# Nanobody design review: a PqqD family peptide chaperone

The target was the HPr-rel-A system PqqD family peptide chaperone from *Lamprocystis*.

Target sequence: MKGTTPGGDRYLSPADTRVVATWGAESSVYCRRTGDTHLLSILPAELLAMLPPEPTDLETITTRMARSCAQPVTPEWTARIRSMLDELVRLELVDRLPE

Starting nanobody, numbered sequentially along the chain: QVQLQESGGGLVQAGGSLRLSCATSTHLSSIFAMAWFRQAPGKEREFVAVLRRSRGITDYANSVKNRFTISRDNAKNTVYLQMNSLKPEDTAVYYCAAILRSDASGGFYLFNNWGQGTQVTVSS

The two are predicted to dock like this:
Amino acid sequence: MKGTTPGGDRYLSPADTRVVATWGAESSVYCRRTGDTHLLSILPAELLAMLPPEPTDLETITTRMARSCAQPVTPEWTARIRSMLDELVRLELVDRLPE
Amino acid sequence: QVQLQESGGGLVQAGGSLRLSCATSTHLSSIFAMAWFRQAPGKEREFVAVLRRSRGITDYANSVKNRFTISRDNAKNTVYLQMNSLKPEDTAVYYCAAILRSDASGGFYLFNNWGQGTQVTVSS
């Protein structure tokens, strides 16, 4: 078989990469790596706040978010969480570790 | 694209007041959100206040709550920051920033329009 790594990607959000100000359900997020300032609505802000500094797999993240938001874990929910994680990685607010 | 121009900064004694203005090059109805940020020397830029287009909802950093008020004048396409009970800790360059529209999905917005900044200096 291929000499590939097991499992799916893992995600982490090191606290030192950003400065967050939360007001109401939304957050202003300054990214130290890019210098950009973002406004995150309630769901991406909650996702960013919930990610621990240690690497965590997609299934665990999806389940924790579903519980926090009183939502069922469905393929649509999983796709939504993955899409937000991909965007957070693109914005350099979250790190993706393959493996 | 929108141009933002801050004015109204200056030197003021502690306990005093200033009103900052942010003139925009477009109607305020075309702006999703307007915010004030500040940056003191050697420190990172920090959020101060936001005014959202929907219902004119406002919010503030805890450090300025009850002392600062963000407001707008639609006829003049201008957003204001009224700063009362100023403290030396409020000394900073104050920036106006705007989100013109949401191009991001999933609730991600970028403050992509910034003014040049206006200096506020609060002496003790």

All structures and changes in binding described here came from computation, not experiment.

## CDR3 and the contact with target W23

The first mutant combined V50A, F108V and Y109R. In the binder's CDR2, V50 had rested against target W23. In CDR3, F108 had sat among target L40, P44, M84, E87, L88 and L91, while Y109 lay against target L39 and shared a backbone hydrogen bond with it. Predicted binding was about the same, so the starting design remained the incumbent.

A50 still reached target W23, as did binder F111 now. V108 touched target H38, L40, P44 and L91 but lost M84, E87 and L88. R109 kept the backbone bond and formed a salt bridge with target E26, which may have offset the lost packing.

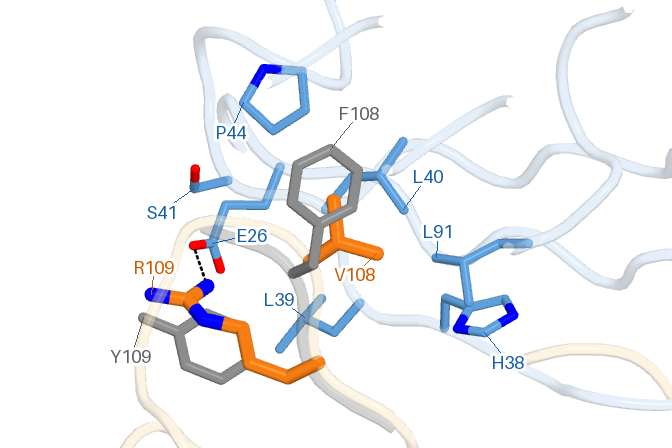
F108V and Y109R, with old side chains in gray, new ones in orange, and target residues including E26, L39, P44 and L91 in blue. Only one of the repeated predictions is pictured each time, with dashes for its possible hydrogen bonds; some don't hold up in repeat predictions, and the text doesn't count them.

A104P, Y109F and F111V all fell in CDR3. A104 had no consistent partner, whereas Y109 and F111 hydrogen-bonded through their backbones to target L39 and T37, respectively, and F111 also leaned on both. The predicted effect was negative, and the mutant was set aside. It could not be placed reliably on the target, so no contacts were available to explain the loss.

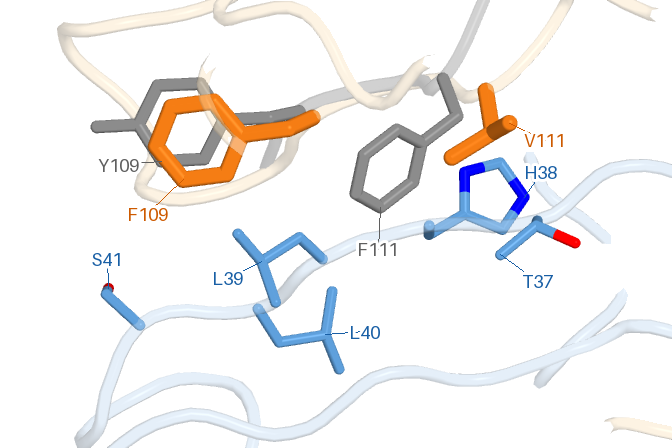
Y109F and F111V beside the target stretch from T37 to S41.

D103G, made alone, removed an acidic CDR3 side chain that had no lasting contact with the target. This mutant was far more likely to bind, by the model, and became the incumbent. G103 made no lasting contact either, so the contacts did not account for the gain. Glycine may have allowed a backbone shape that suited the rest of the loop, or losing the negative charge may have helped.

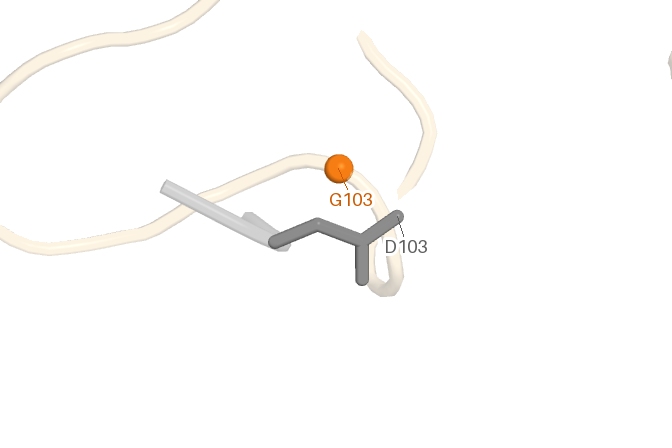
D103G, with no target residue near enough to be drawn.

V50T, F108Y and F111D made hydrophobic contacts more polar: V50 had touched target W23, F108 the pocket around target M84 and L88, and F111 target T37 and L39. Together they were expected to hurt badly, and they were dropped. No dependable binding arrangement emerged. Burying hydroxyls and a carboxylate without partners would be costly, although the blame could not be divided among them.

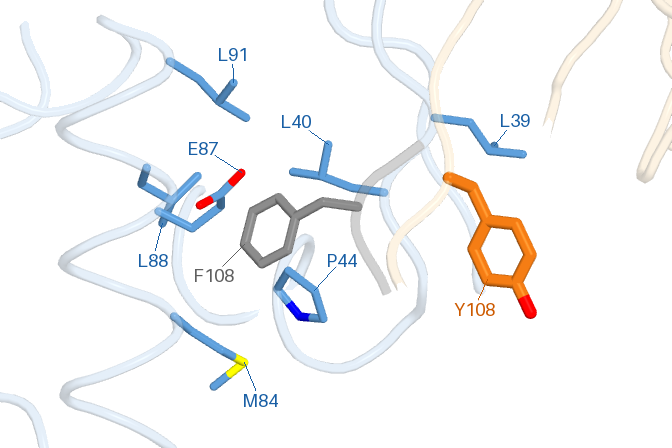
F108Y, overlaid on the incumbent's pose, among target residues including L40, P44, M84 and L88.

V50E changed only the binder valine next to target W23. It was predicted to diminish binding greatly, and valine stayed. The model found no convincing placement for the mutant, but here the cause was a single substitution. Glutamate probably fared poorly because it put a charge against an aromatic surface, with the target's acidic E26 nearby.

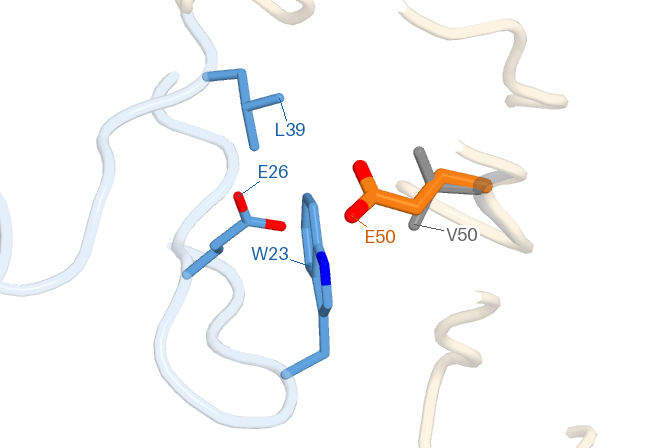
V50E, superimposed on the incumbent's pose, with target W23, E26 and L39.

## The target strand from T37 and its surroundings

The next mutant carried F32D, G107D and F111M. F32, in CDR1, had only grazed target L39. G107 and F111 had made backbone hydrogen bonds to target S41 and T37, at opposite ends of the paired segment, with F111 also covering target T37 and L39. The result was expected to be a much weaker binder and was not kept. Its position on the target was uncertain. One possibility was that a side chain at binder position 107 crowded the close approach between the backbones.

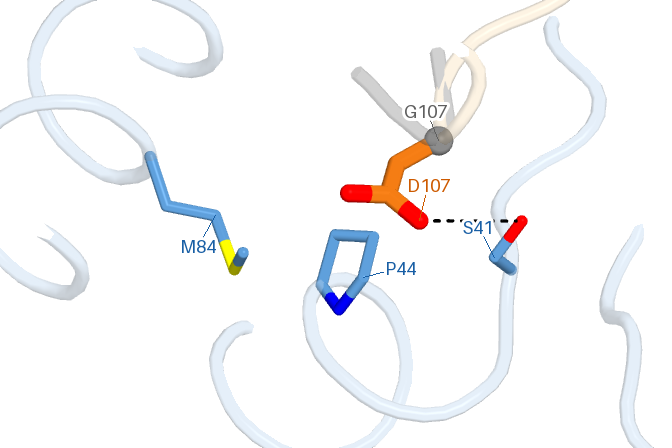
G107D with target S41, P44 and M84.

V50S, F108Y and F111L again altered the binder's contacts with target W23, the pocket, and target T37 and L39, in that order. The predicted effect was strongly negative, and the incumbent stood. There was no trustworthy complex to inspect. F108Y had now appeared in two large losses, consistent with a mostly nonpolar pocket that disfavored a hydroxyl, but binder positions 50 and 111 had changed both times too.

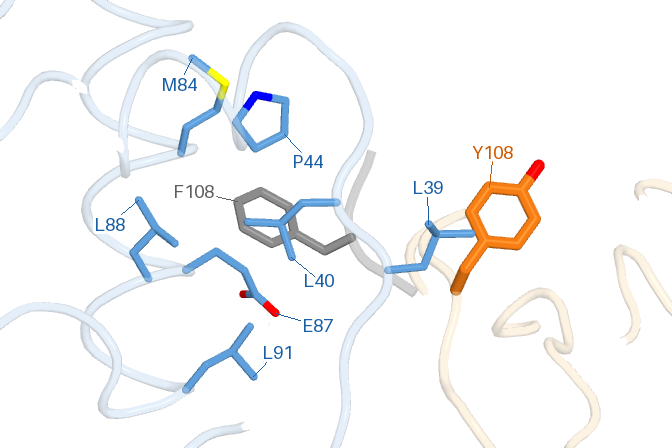
F108Y, placed on the incumbent's pose, near target L40, P44, M84, E87, L88 and L91.

M34V, Y109F and L110P followed. M34, in CDR1, had no regular contact with the target, Y109 paired with target L39, and L110 rested on target D36. By the model, this mutant was far less likely to bind, and it was discarded. It had no well-defined bound position. Proline lacks an amide hydrogen and restricts the backbone, so it may have distorted the paired segment, while M34V could have disturbed the nanobody's own core.

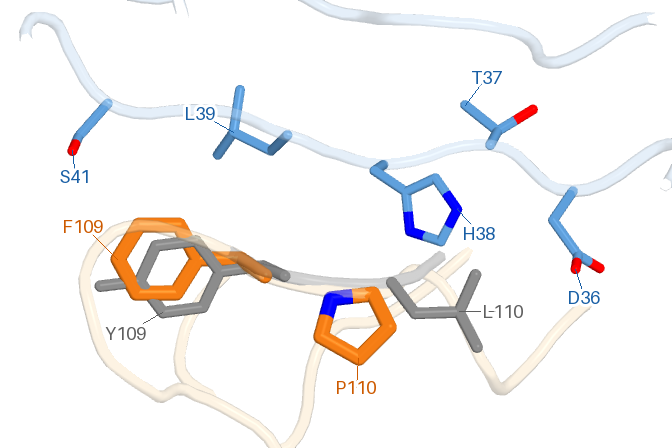
Y109F and L110P alongside target D36, T37, H38, L39 and S41.

V50S, G107D and L110K replaced the residues that met target W23, the backbone of target S41, and target D36. The combination was predicted to diminish binding sharply and went no further. Lysine might in principle have paired with target D36, but the model gave no reliable structure in which to check. V50S and G107D had each appeared in an earlier loss, and both remained suspects.

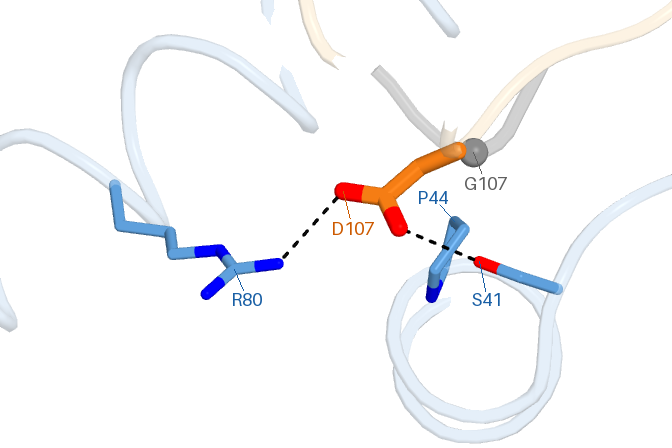
G107D near target S41, P44 and R80.

V50R and D59F in CDR2 came with Y109F in CDR3. V50 and D59 had both touched target W23, D59 had hydrogen-bonded to the backbone of target G24, and Y109 had paired with target L39. The model made this a much weaker binder, leaving the D103G design in place.

R50 formed a salt bridge with target E26 and touched target L39, F59 lay over target T22, W23 and G24, and F109 kept the tyrosine's contacts. However, the hydrogen bond to target G24 was gone, and binder F111 no longer reached target L39. The bulky arginine may have displaced useful packing, at a cost the salt bridge did not repay.

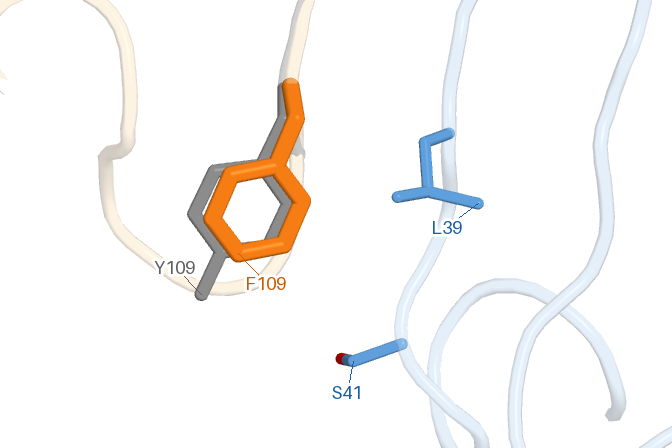
Y109F with target L39 and S41.

## The middle of CDR3 and the target helix around E87

I99V, S105T and G106P were introduced together. I99 had contacted target L39, S105 had no stable partner, and G106 had just brushed target P44. These substitutions were expected to help, and all three entered the incumbent. T105 now lay against target E87 and hydrogen-bonded to it, while V99 and P106 made no persistent contact. Proline may have stiffened the loop in a shape that presented position 105 to the helix, though no substitution was tested alone.

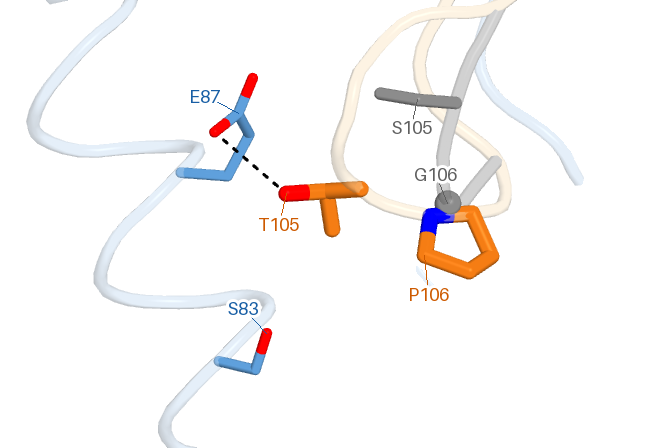
S105T and G106P near target S83 and E87, with the previous binder overlaid on the new pose.

V99I, A104P and T105S reversed two of those changes and added a proline. Neither V99 nor A104 had a steady partner, while T105 was bonded to target E87. The mutant was about as likely to bind, by the model, so the incumbent was retained. I99 regained target L39, P104 lightly touched target E87 and R90, and S105 kept both the packing and the hydrogen bond with target E87. Either small hydroxyl residue therefore seemed adequate at 105. The result also hinted that P106 had mattered in the previous gain, although P104 complicated the comparison.

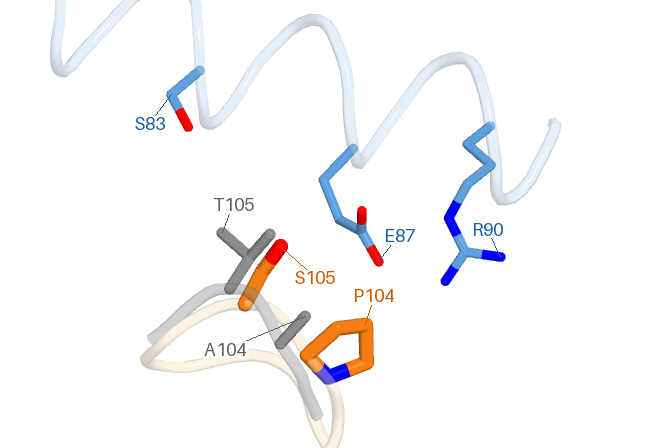
T105S and A104P beside target S83, E87 and R90.

## CDR3 along the target strand and helix

L100G, L110T and F111V each shrank a CDR3 side chain. L100 had no sustained contact, L110 touched target D36, and F111 spanned target T37, H38 and L39 while bonding to the backbone of T37. This set was predicted to boost binding and was carried forward.

T110 packed against target H38 and hydrogen-bonded to it, and V111 kept the backbone bond and packing at target T37. Elsewhere, binder S102 gained a hydrogen bond to target E87, while T105 lost its own and reached target M84. Binder V50 and D59 left target W23, and D59 ended up near the like-charged target E26. A closer CDR3 fit may have outweighed those CDR2 losses. Because F111V had also been part of an earlier loss, its effect could not be judged apart from the accompanying substitutions.

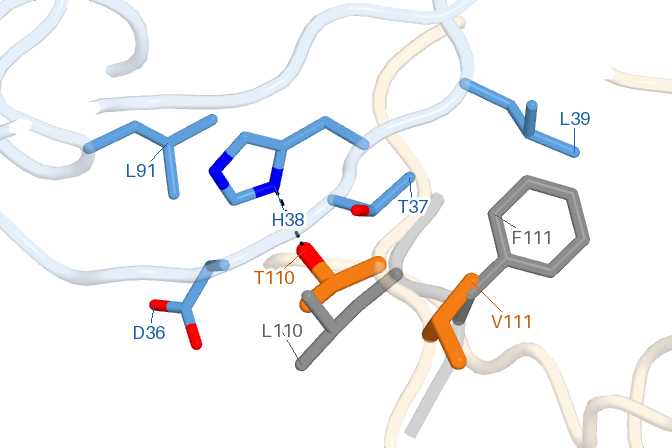
L110T and F111V with target D36, T37, H38, L39 and L91.

R52L, G107I and T110Y were tried on that incumbent. R52, in CDR2, had only a glancing contact with target S41, G107 bonded to that residue's backbone, and T110 bonded to target H38. The predicted effect was heavily negative, and none was adopted. The model could not settle on a complex. Added bulk at 107 or 110 may have obstructed backbone pairing, in line with the losses that included G107D.

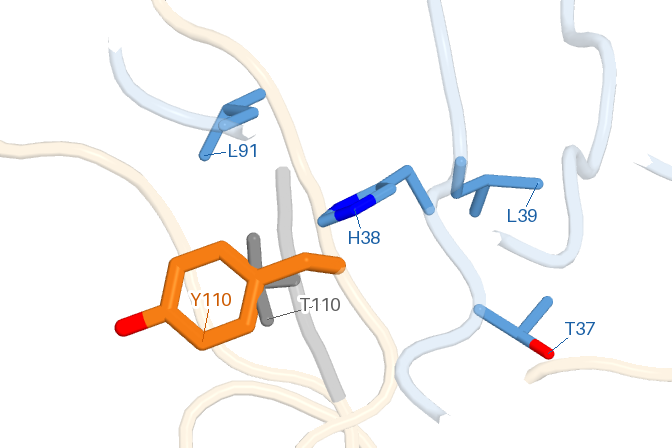
T110Y near target T37, H38, L39 and L91.

Another mutant combined T105L, Y109L and V111T. T105 had rested on target S83, M84 and E87, while Y109 and V111 paired with target L39 and T37. A far weaker binder was expected, and the incumbent held. Yet all those contacts survived, and T111 even added a hydrogen bond to the backbone of target T37. The contacts did not explain the loss.

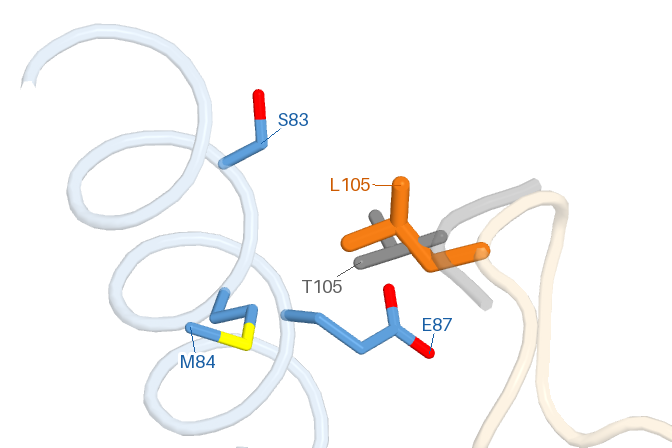
T105L against target S83, M84 and E87.

D59E, G103D and Y109F changed the acid near target E26, the glycine that skimmed target E87 and R90, and the tyrosine on target L39. They were expected to hurt severely and were rejected. E59 remained close to target E26, D103 had no firm contact, F109 kept the tyrosine's interactions, and binder F108 gained target L91. The return of aspartate at 103 was the likeliest cause, given the large predicted benefit of removing it alone, but the other substitutions may have contributed.

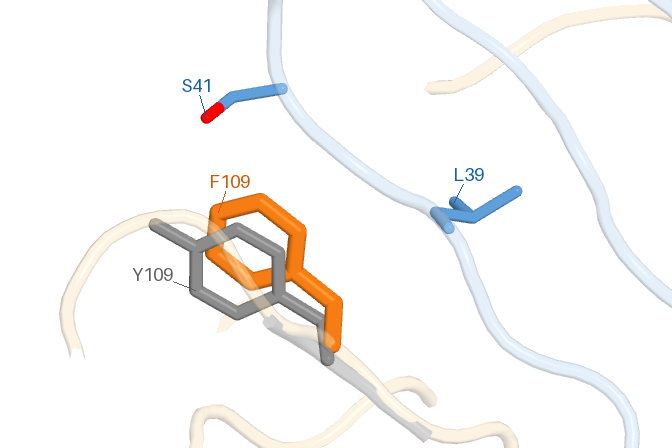
Y109F next to target L39 and S41.

## The interface as a whole

The best design carried I99V, L100G, D103G, S105T, G106P, L110T and F111V, all in CDR3. By the model, it was far more likely to bind than the starting nanobody, and its interface was predicted with confidence.

Final sequence: QVQLQESGGGLVQAGGSLRLSCATSTHLSSIFAMAWFRQAPGKEREFVAVLRRSRGITDYANSVKNRFTISRDNAKNTVYLQMNSLKPEDTAVYYCAAVGRSGATPGFYTVNNWGQGTQVTVSS

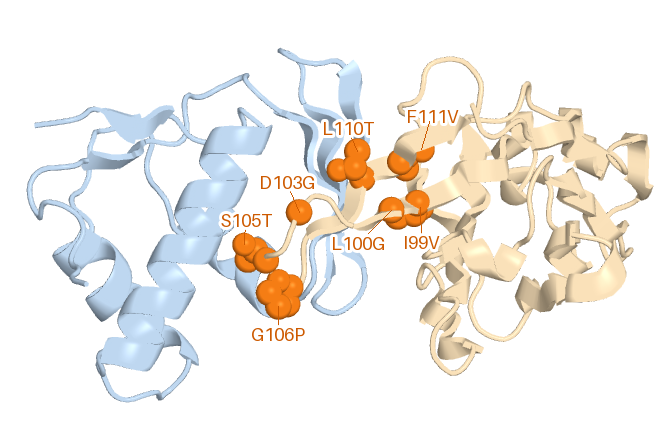
The final complex, with the target in pale blue, the binder in pale orange, and side chains that differ from the start as orange spheres.

The predictions favored a binder that paired backbone to backbone with the target: G107 with target S41, Y109 with target L39, and V111 with target T37. Between these anchors, F108 filled the largely hydrophobic pocket of target L40, P44, M84, E87 and L88, and the small polar T110 bonded to target H38. The framework added packing, with F37 and W114 on target T37 and F47 on target W23 and L39.

Toward the target helix, the predictions favored glycine over aspartate at binder position 103, the only gain traced to one substitution. Small hydroxyl side chains suited this surface, with S102 bonding to target E87 and R90, and T105 lying on target S83, M84 and E87. Binder G100 and P106 arrived in favorable combinations and may have shaped the loop.

The clearest things to avoid were acids at binder positions 50 and 103. On the weaker evidence of combined substitutions, the predictions also disfavored replacing G107, tyrosine at 108, phenylalanine or leucine at 109, and proline, lysine or tyrosine at 110. Valine at 108 and arginine at 109 were tolerated together with A50. An added salt bridge or hydrogen bond did not by itself signal stronger predicted binding.